A binder for this site has to cover small patches of hydrocarbon set among charged and polar side chains. Leucines and valines offer surface to bury, but the arginines, aspartates and glutamate around them must either find partners or keep their access to water. The target was a death domain-containing protein from Euteleostomi, possibly a single domain of it, and the binder was a helical miniprotein of 91 residues. Nothing was measured in the laboratory: the structures were computed, and each effect was judged from the predicted interface.

Target sequence: MERAEIKINIIAEQLGLSWAELARELQFGVDDINRIRVENPNSLLDQSSALLNLWASREGKRAKMESLYIALKNIDRADIVTSLEGQAPQPAPGSSEEGACRLGDRNSTMLSPSDDSDYDYES

Starting design: DELEEMVKDPRRVERYLGEFIAVGTSETAGPKEFEAAEIQASTIINFALDKAESAGNSAAARRFRRTIRFLARDMRDLRRYIRRLRRRRQQ

The two are predicted to dock like this:
């Protein structure tokens, strides 16, 4: 629910026009692709997200990120995989999103790190 | 530079395909309006294909060519699919 969803969202943001190639590589047919376009006519991001949600739903518990990475490499989008590997769990709000609320801020303040708190020491 | 323009071209392709789909699925768009949107989308895709064929052999150029060729095939299937939807709606 956490890191896989973040990675899937990052993939969706980077697919652009390649999402339909990915769909065919994941063995979706032309009818699935057409339906996704008609249901999401004005946004490549929405089309890409719809594809990845459809894939995750079809595979269920067998939806492994490795399978998605192999498919991305097979359609010549290993650049997306490399981008994910360089990103050790840090949601860098890219230019493609905006206005993500400042959850990070709030989380920062919550930096439960107040709990790094080994009161015991220190000293 | 040319690669940046080609990246921008995919956004243009997205917009014109989106308009074609929106017109094609509209309950109020008539046959002439749909035909115009179809021609416009086809024109942009053919332009992108021409650019892709001229783009040289860098990895980015090959990727762009692959994607646009794929999209051109998809466009043919999409047009057929939308025409079918329009016929059902006209009943």
């Amino acid at each position: 629910m956490e890191r896989a969803e973040i990675k899937i969202n990052i993939i969706a943001e980077q697919l652009g026009l390649s999402w339909a190639e990915l769909a065919r590589e994941l063995q979706f047919g032309v009818d699935d692709i057409n339906r996704i376009r008609v249901e999401n006519p004005n946004s490549l991001l929405d089309q890409s997200s719809a594809l990845l949600n459809l894939w995750a739903s079809r595979e269920g518990k067998r939806a492994k990120m490795e399978s998605l990475y192999i498919a991305l490499k097979n359609i010549d989008r290993a650049d997306i995989v490399t981008s994910l590997e360089g990103q050790a769990p840090q949601p860098a709000p890219g230019s493609s999103e905006e206005g993500a609320c400042r959850l990070g801020d709030r989380n920062s303040t919550m930096l439960s790190p107040s709990d790094d708190s080994d009161y015991d020491y220190e000293s | 530079d040319e690669l940046e323009e080609m990246v921008k071209d995919p956004r243009r392709v997205e917009r014109y395909l989106g308009e074609f789909i929106a017109v094609g699925t509209s309950e109020t768009a008539g046959p002439k309006e749909f035909e115009a949107a179809e021609i416009q989308a086809s024109t942009i895709i053919n332009f992108a294909l021409d650019k892709a064929e001229s783009a040289g052999n860098s990895a980015a150029a090959r990727r762009f060519r692959r994607t646009i060729r794929f999209l051109a095939r998809d466009m043919r299937d999409l047009r057929r699919y939308i025409r079918r939807l329009r016929r059902r709606r006209q009943q």

In the starting model, the binder's second helix lay against target L17, V38, P41 and L44. Its fourth helix ran from target D76 and R77, past E21 and R24, to V30, N34, R37 and V38. Each variant was made from the best design so far and compared with it.

The first variant carried R63E. Binder R63 had hydrogen-bonded to the backbone of target D76 and rested against target R77, despite their like charges. Predicted affinity fell. The glutamate found no lasting partner, the binder shifted, and hydrogen bonds made by binder E14, R66 and T67 were lost. Reversing the charge might have relieved a repulsion, but the arginine's reach and hydrogen bonding apparently counted for more.

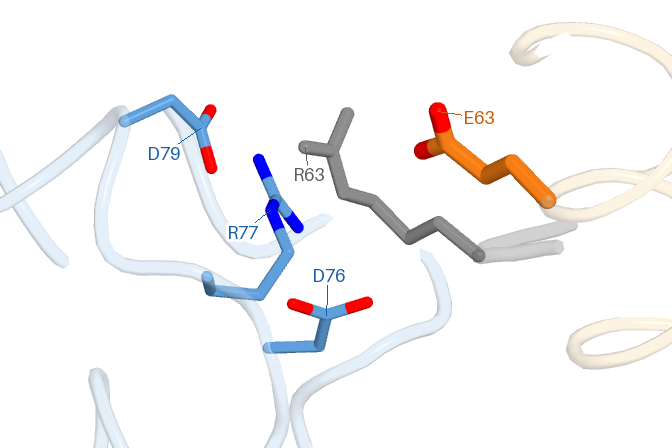
R63E near target D76, R77 and D79, with the old side chain in gray, the new one in orange and target residues in blue. Dashes in these pictures mark polar contacts in a single prediction; the text counts only contacts that most of the models share.

Y81L replaced a binder tyrosine that lay against target N34 and V38. The change was computed to be strongly unfavorable, and the binder could no longer be placed with confidence. Leucine is hydrophobic but shorter and branched, and it probably could not cover the surface that the flat ring had covered.

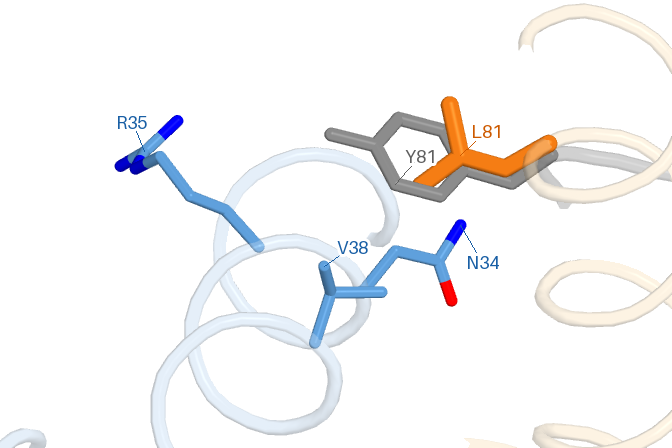
Y81L, laid onto the earlier design's pose, with target N34, R35 and V38.

E14D shortened a binder side chain that had touched target L44 and hydrogen-bonded to its backbone. The result was a predicted gain, and this variant became the best design so far. In a shifted pose, D14 lay against target L17 and formed a salt bridge with target R37, while binder R63 paired with target D76. Holding the same charge closer to the helix may have allowed a better fit, although the benefit could have come from the rearrangement as a whole.

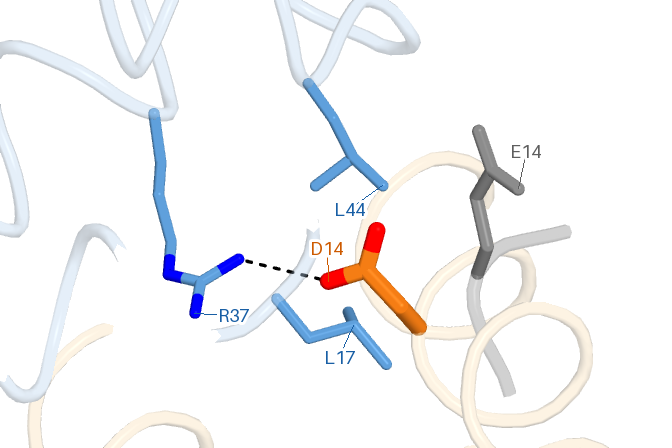
E14D, with the old binder laid onto the new pose, beside target L17, R37 and L44.

R69K+R73Y+D74E+D77E altered the middle of the fourth helix. Binder R69 had no regular contact, and R73 only grazed target R24 and Y119. Binder D74 formed a salt bridge with target R37, while D77 paired with target R24 and touched V30. Computed binding went down sharply. Y73 now lay on target R24 and V30, E74 paired with both R24 and R37, and E77 stayed on V30, but the pose moved and binder D14 lost its salt bridge. Plausible new contacts did not ensure a better interface, and no single change could be blamed.

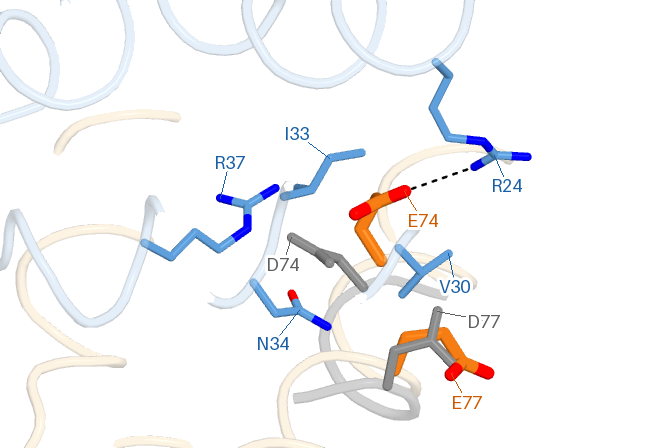
D74E and D77E with target R24, V30, I33, N34 and R37.

F70W enlarged a binder ring that rested on target E21 and R24. Predicted affinity was essentially unchanged, and the variant was not kept. The tryptophan touched the same residues, which suggested that either ring could cover the hydrocarbon portions of those long, charged side chains.

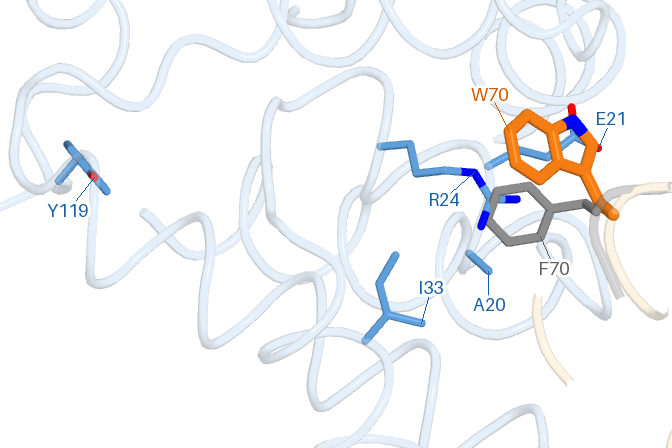
F70W with target A20, E21, R24, I33 and Y119.

The same change was then tried within E19K+E38F+F70W+I82V. Besides the contacts of F70, binder E19 had brushed target N42, I82 had brushed target V38, and E38 had no consistent partner. This combination was favored by the calculation, and all four changes were carried forward in the new best design so far. The pose shifted so that W70 lay on target L17 and E21 and hydrogen-bonded to E21, which phenylalanine's ring cannot do. Binder D14 gave up its salt bridge with target R37 and gained a hydrogen bond to the backbone of target L17. K19, F38 and V82 made little or no contact. Since F70W alone had been neutral, the gain seemed to need one or more of its companions, perhaps acting on how the helices sat.

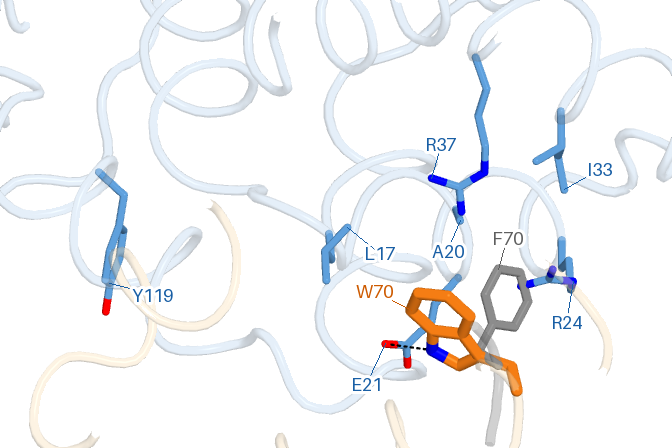
F70W within the combined variant, with target L17, A20, E21, R24, I33, R37 and Y119.

A60L added bulk at a binder position that had no regular contact with the target. Computed binding stayed about level, and the change was set aside. The pose moved, but the leucine likewise found no partner, so its added surface presumably had nothing on the target to bury.

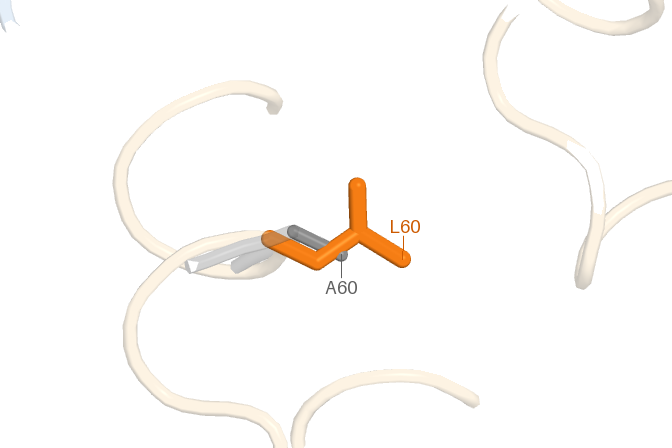
A60L, with the old binder laid onto the new pose and no target residue close enough to be drawn.

F64Y added a hydroxyl to another binder residue that stood clear of the target. A large predicted loss followed. The tyrosine remained out of contact, and the only notable difference was that binder R66 lay against target E21. The contacts did not explain the result, though a hydroxyl could have disturbed the binder's own packing.

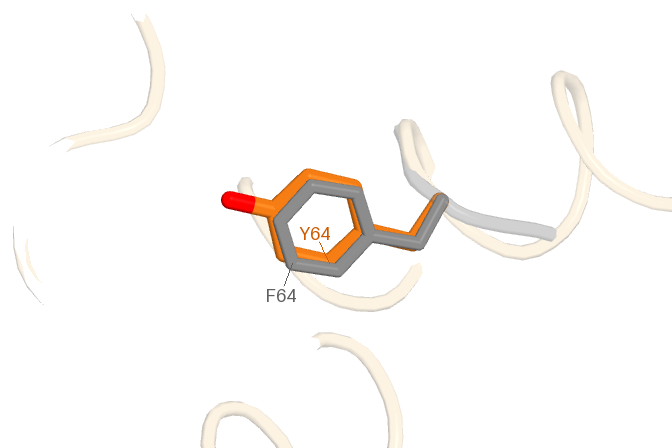
F64Y, with no target residue close enough to be drawn.

R63Y returned to binder R63, which in the current pose sat close to the like charge of target R77. The calculation strongly disfavored it. The tyrosine only skimmed target S18, the binder shifted, and binder R66 no longer rested on target I75. As with glutamate, removing the apparent repulsion brought no predicted benefit. A long, flexible cation may suit this edge of the site, where target D76 also lies.

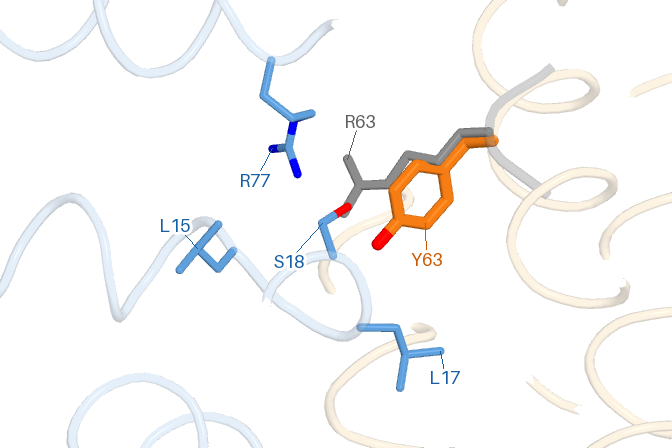
R63Y, with the old binder laid onto the new pose, beside target L15, L17, S18 and R77.

Y81R exchanged the binder ring that now covered target N34, R35 and V38 for a charged chain. Predicted affinity fell steeply, and no reliable pose emerged. Arginine would have brought positive charge near target R35, but because neutral leucine had also fared badly, loss of the aromatic face was the simpler explanation.

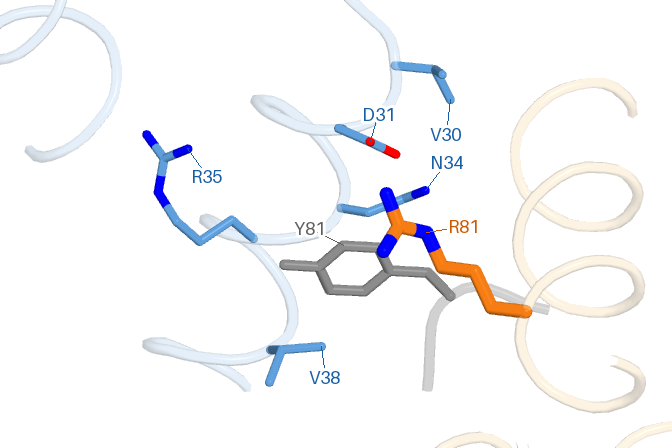
Y81R, laid onto the earlier design's pose, with target V30, D31, N34, R35 and V38.

R73V removed a binder arginine whose only notable feature was its nearness to the like charge of target R24. This was computed to be highly unfavorable. The valine made no lasting contact, and in the shifted pose binder D14 and W70 lost interactions with target L17, although binder R63 and R66 found new partners. Valine's branching near the backbone suits helices poorly and may have contributed, but the local contacts offered no clear cause.

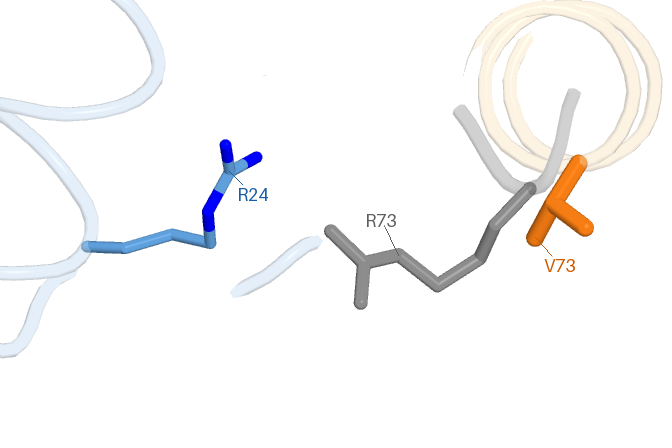
R73V with target R24.

R15F+L17Y+R63I+R66E changed both contacting helices. Binder R15 had lightly touched target L44, binder L17 lay on target L17, and binder R63 was near target R77. Binder R66 formed a salt bridge with target E21, rested on target I75 and hydrogen-bonded to its backbone. The predicted loss was large, with no dependable placement of the binder. R66E would have set an acid against target E21, a plausible source of trouble, but its effect was not isolated.

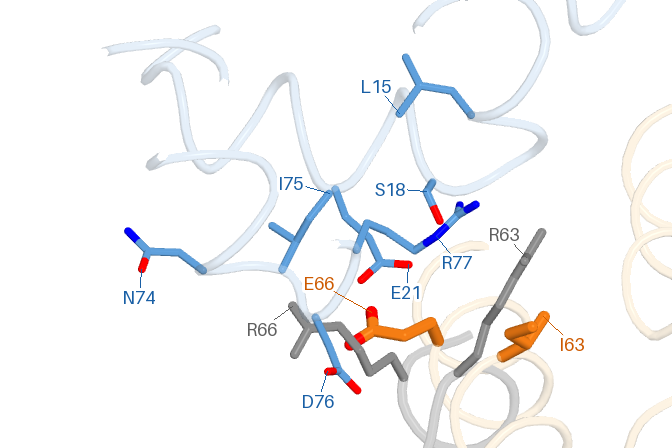
R66E and R63I, laid onto the earlier design's pose, with target L15, S18, E21, N74, I75, D76 and R77.

D14Q+R62K+W70L+Y81L involved residues spread along the interface. Binder D14 contacted target G16 and L17, R62 paired with target D76, W70 lay on target L17 and E21, and Y81 covered target N34, R35 and V38. Computed binding dropped a long way, and the pose became uncertain. Y81L had done as much by itself in the starting design, so little could be inferred about the other changes.

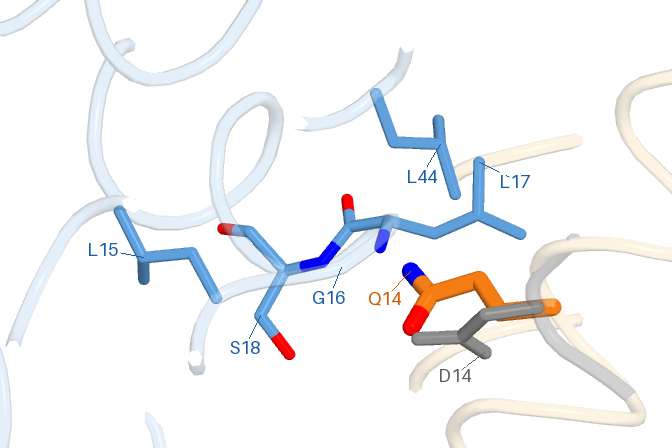
D14Q, laid onto the earlier design's pose, with target L15, G16, L17, S18 and L44.

L78F put a ring in place of a binder leucine that sat against target N34 and R37. The change was heavily disfavored by the calculation. Phenylalanine kept those contacts and also reached target V38, but the binder moved. Touching more of the target was evidently insufficient, perhaps because the ring prevented the helix from seating as before.

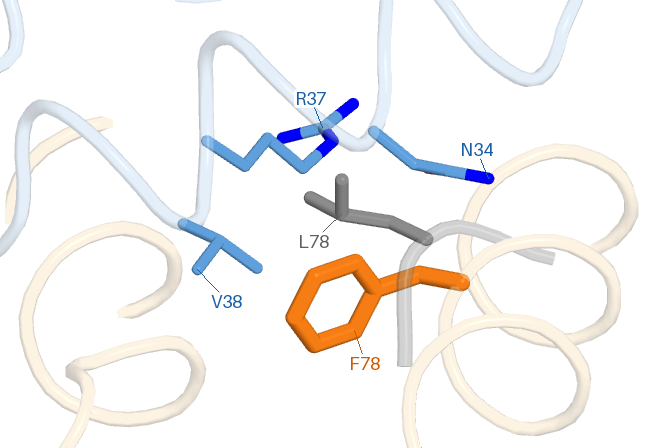
L78F, with the old binder laid onto the new pose, beside target N34, R37 and V38.

D74E, this time alone, lengthened the binder aspartate that bridged target R24 and R37. Predicted affinity fell markedly, and no confident arrangement was found. Because the charge was conserved, geometry was the likely cause. Glutamate had reached both arginines in the earlier combination, but that variant too was a large predicted loss, so the shorter acid may better match the spacing between the proteins.

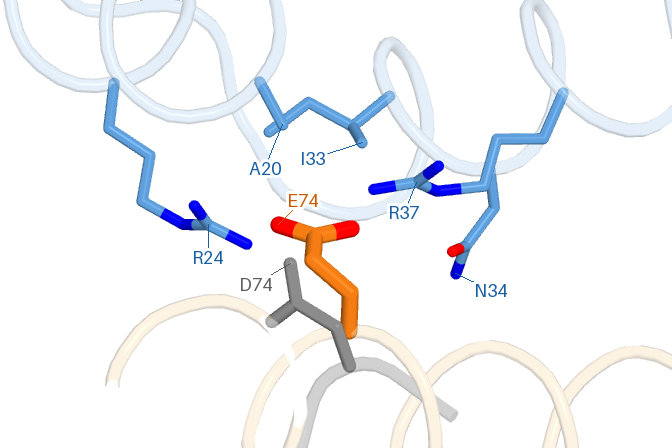
D74E, laid onto the earlier design's pose, with target A20, R24, I33, N34 and R37.

Y81F removed only the hydroxyl from the binder ring on target N34, R35 and V38. The calculation was indifferent to it, and tyrosine was retained. Phenylalanine held the same contacts and added target D31, while elsewhere binder L85 touched target V38 and D74 lost its salt bridge to target R37. Taken with the leucine and arginine variants, this pointed to the ring as the important feature and to the hydroxyl as dispensable.

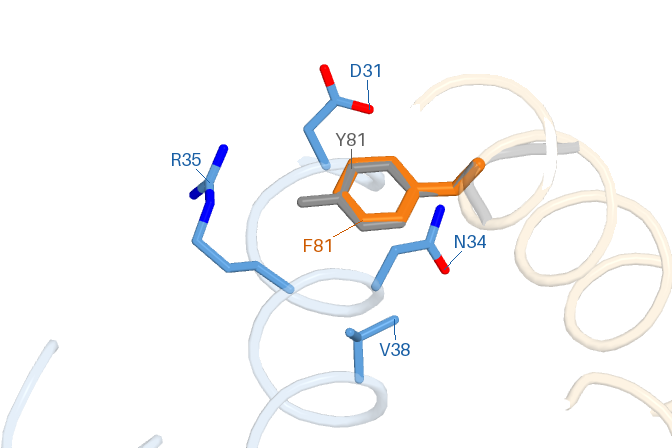
Y81F with target D31, N34, R35 and V38.

L78M substituted an unbranched, flexible side chain for the binder leucine on target N34 and R37. It produced a large predicted loss. In the shifted pose, methionine touched target N34 and V38 but no longer R37. Both replacements at this position were hydrophobic and both displaced the binder, suggesting that leucine's compact shape mattered.

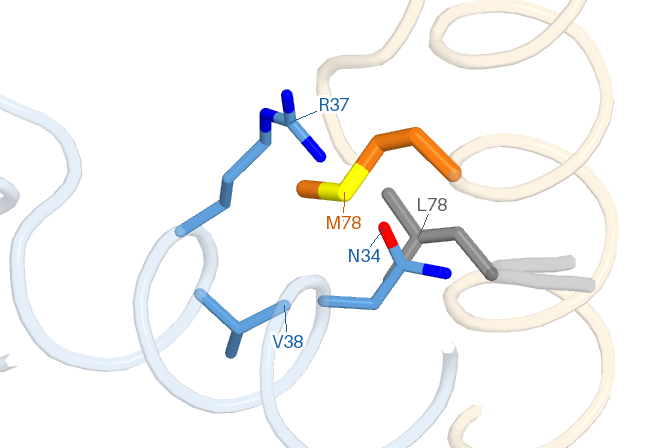
L78M with target N34, R37 and V38.

L17Y+D74L+D77N+V82A changed binder residues that respectively lay on target L17, paired with target R24 and R37, touched target V30, and grazed target V38. Computed binding went down severely, leaving no trustworthy pose. Removing two acids near the target's arginines was a likely contributor, although the individual effects could not be separated.

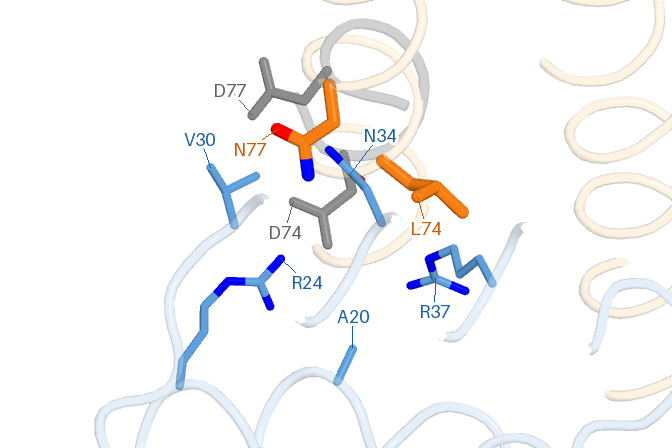
D74L and D77N, laid onto the earlier design's pose, with target A20, R24, V30, N34 and R37.

The best design overall therefore carried E14D+E19K+E38F+F70W+I82V. Its predicted binding was far better than that of the starting design, and its interface was modelled with confidence.

Final design: DELEEMVKDPRRVDRYLGKFIAVGTSETAGPKEFEAAFIQASTIINFALDKAESAGNSAAARRFRRTIRWLARDMRDLRRYVRRLRRRRQQ

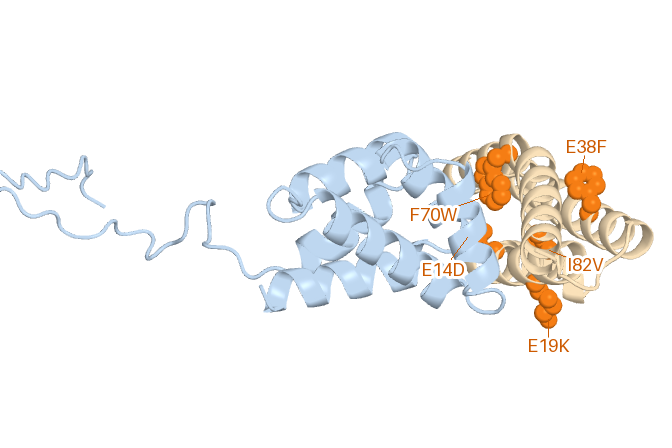
The whole final complex, with the target in pale blue, the binder in pale orange and the side chains that differ from the start as orange spheres.

Against this target, the predictions favored a binder whose fourth helix matched the surface in shape as well as charge. The clearest preferences were for a tyrosine or phenylalanine ring at binder position 81 over target N34, R35 and V38, leucine at 78 against target N34 and R37, and aspartate at 74 between target R24 and R37. Near target L17, aspartate was favored over glutamate at binder position 14, and position 70 accepted either phenylalanine or tryptophan against target E21. Binder R62, R66 and R84 paired with target D76, E21 and D31 in the final model, and binder L17 and D77 rested on target L17 and V30, though none was tested alone.

The predictions argued against losing the ring at 81, putting a longer or bulkier hydrophobic residue at 78, or lengthening the acid at 74. They also favored keeping binder R63 and R73 despite nearby like charges, and keeping binder F64 although it made no steady contact with the target.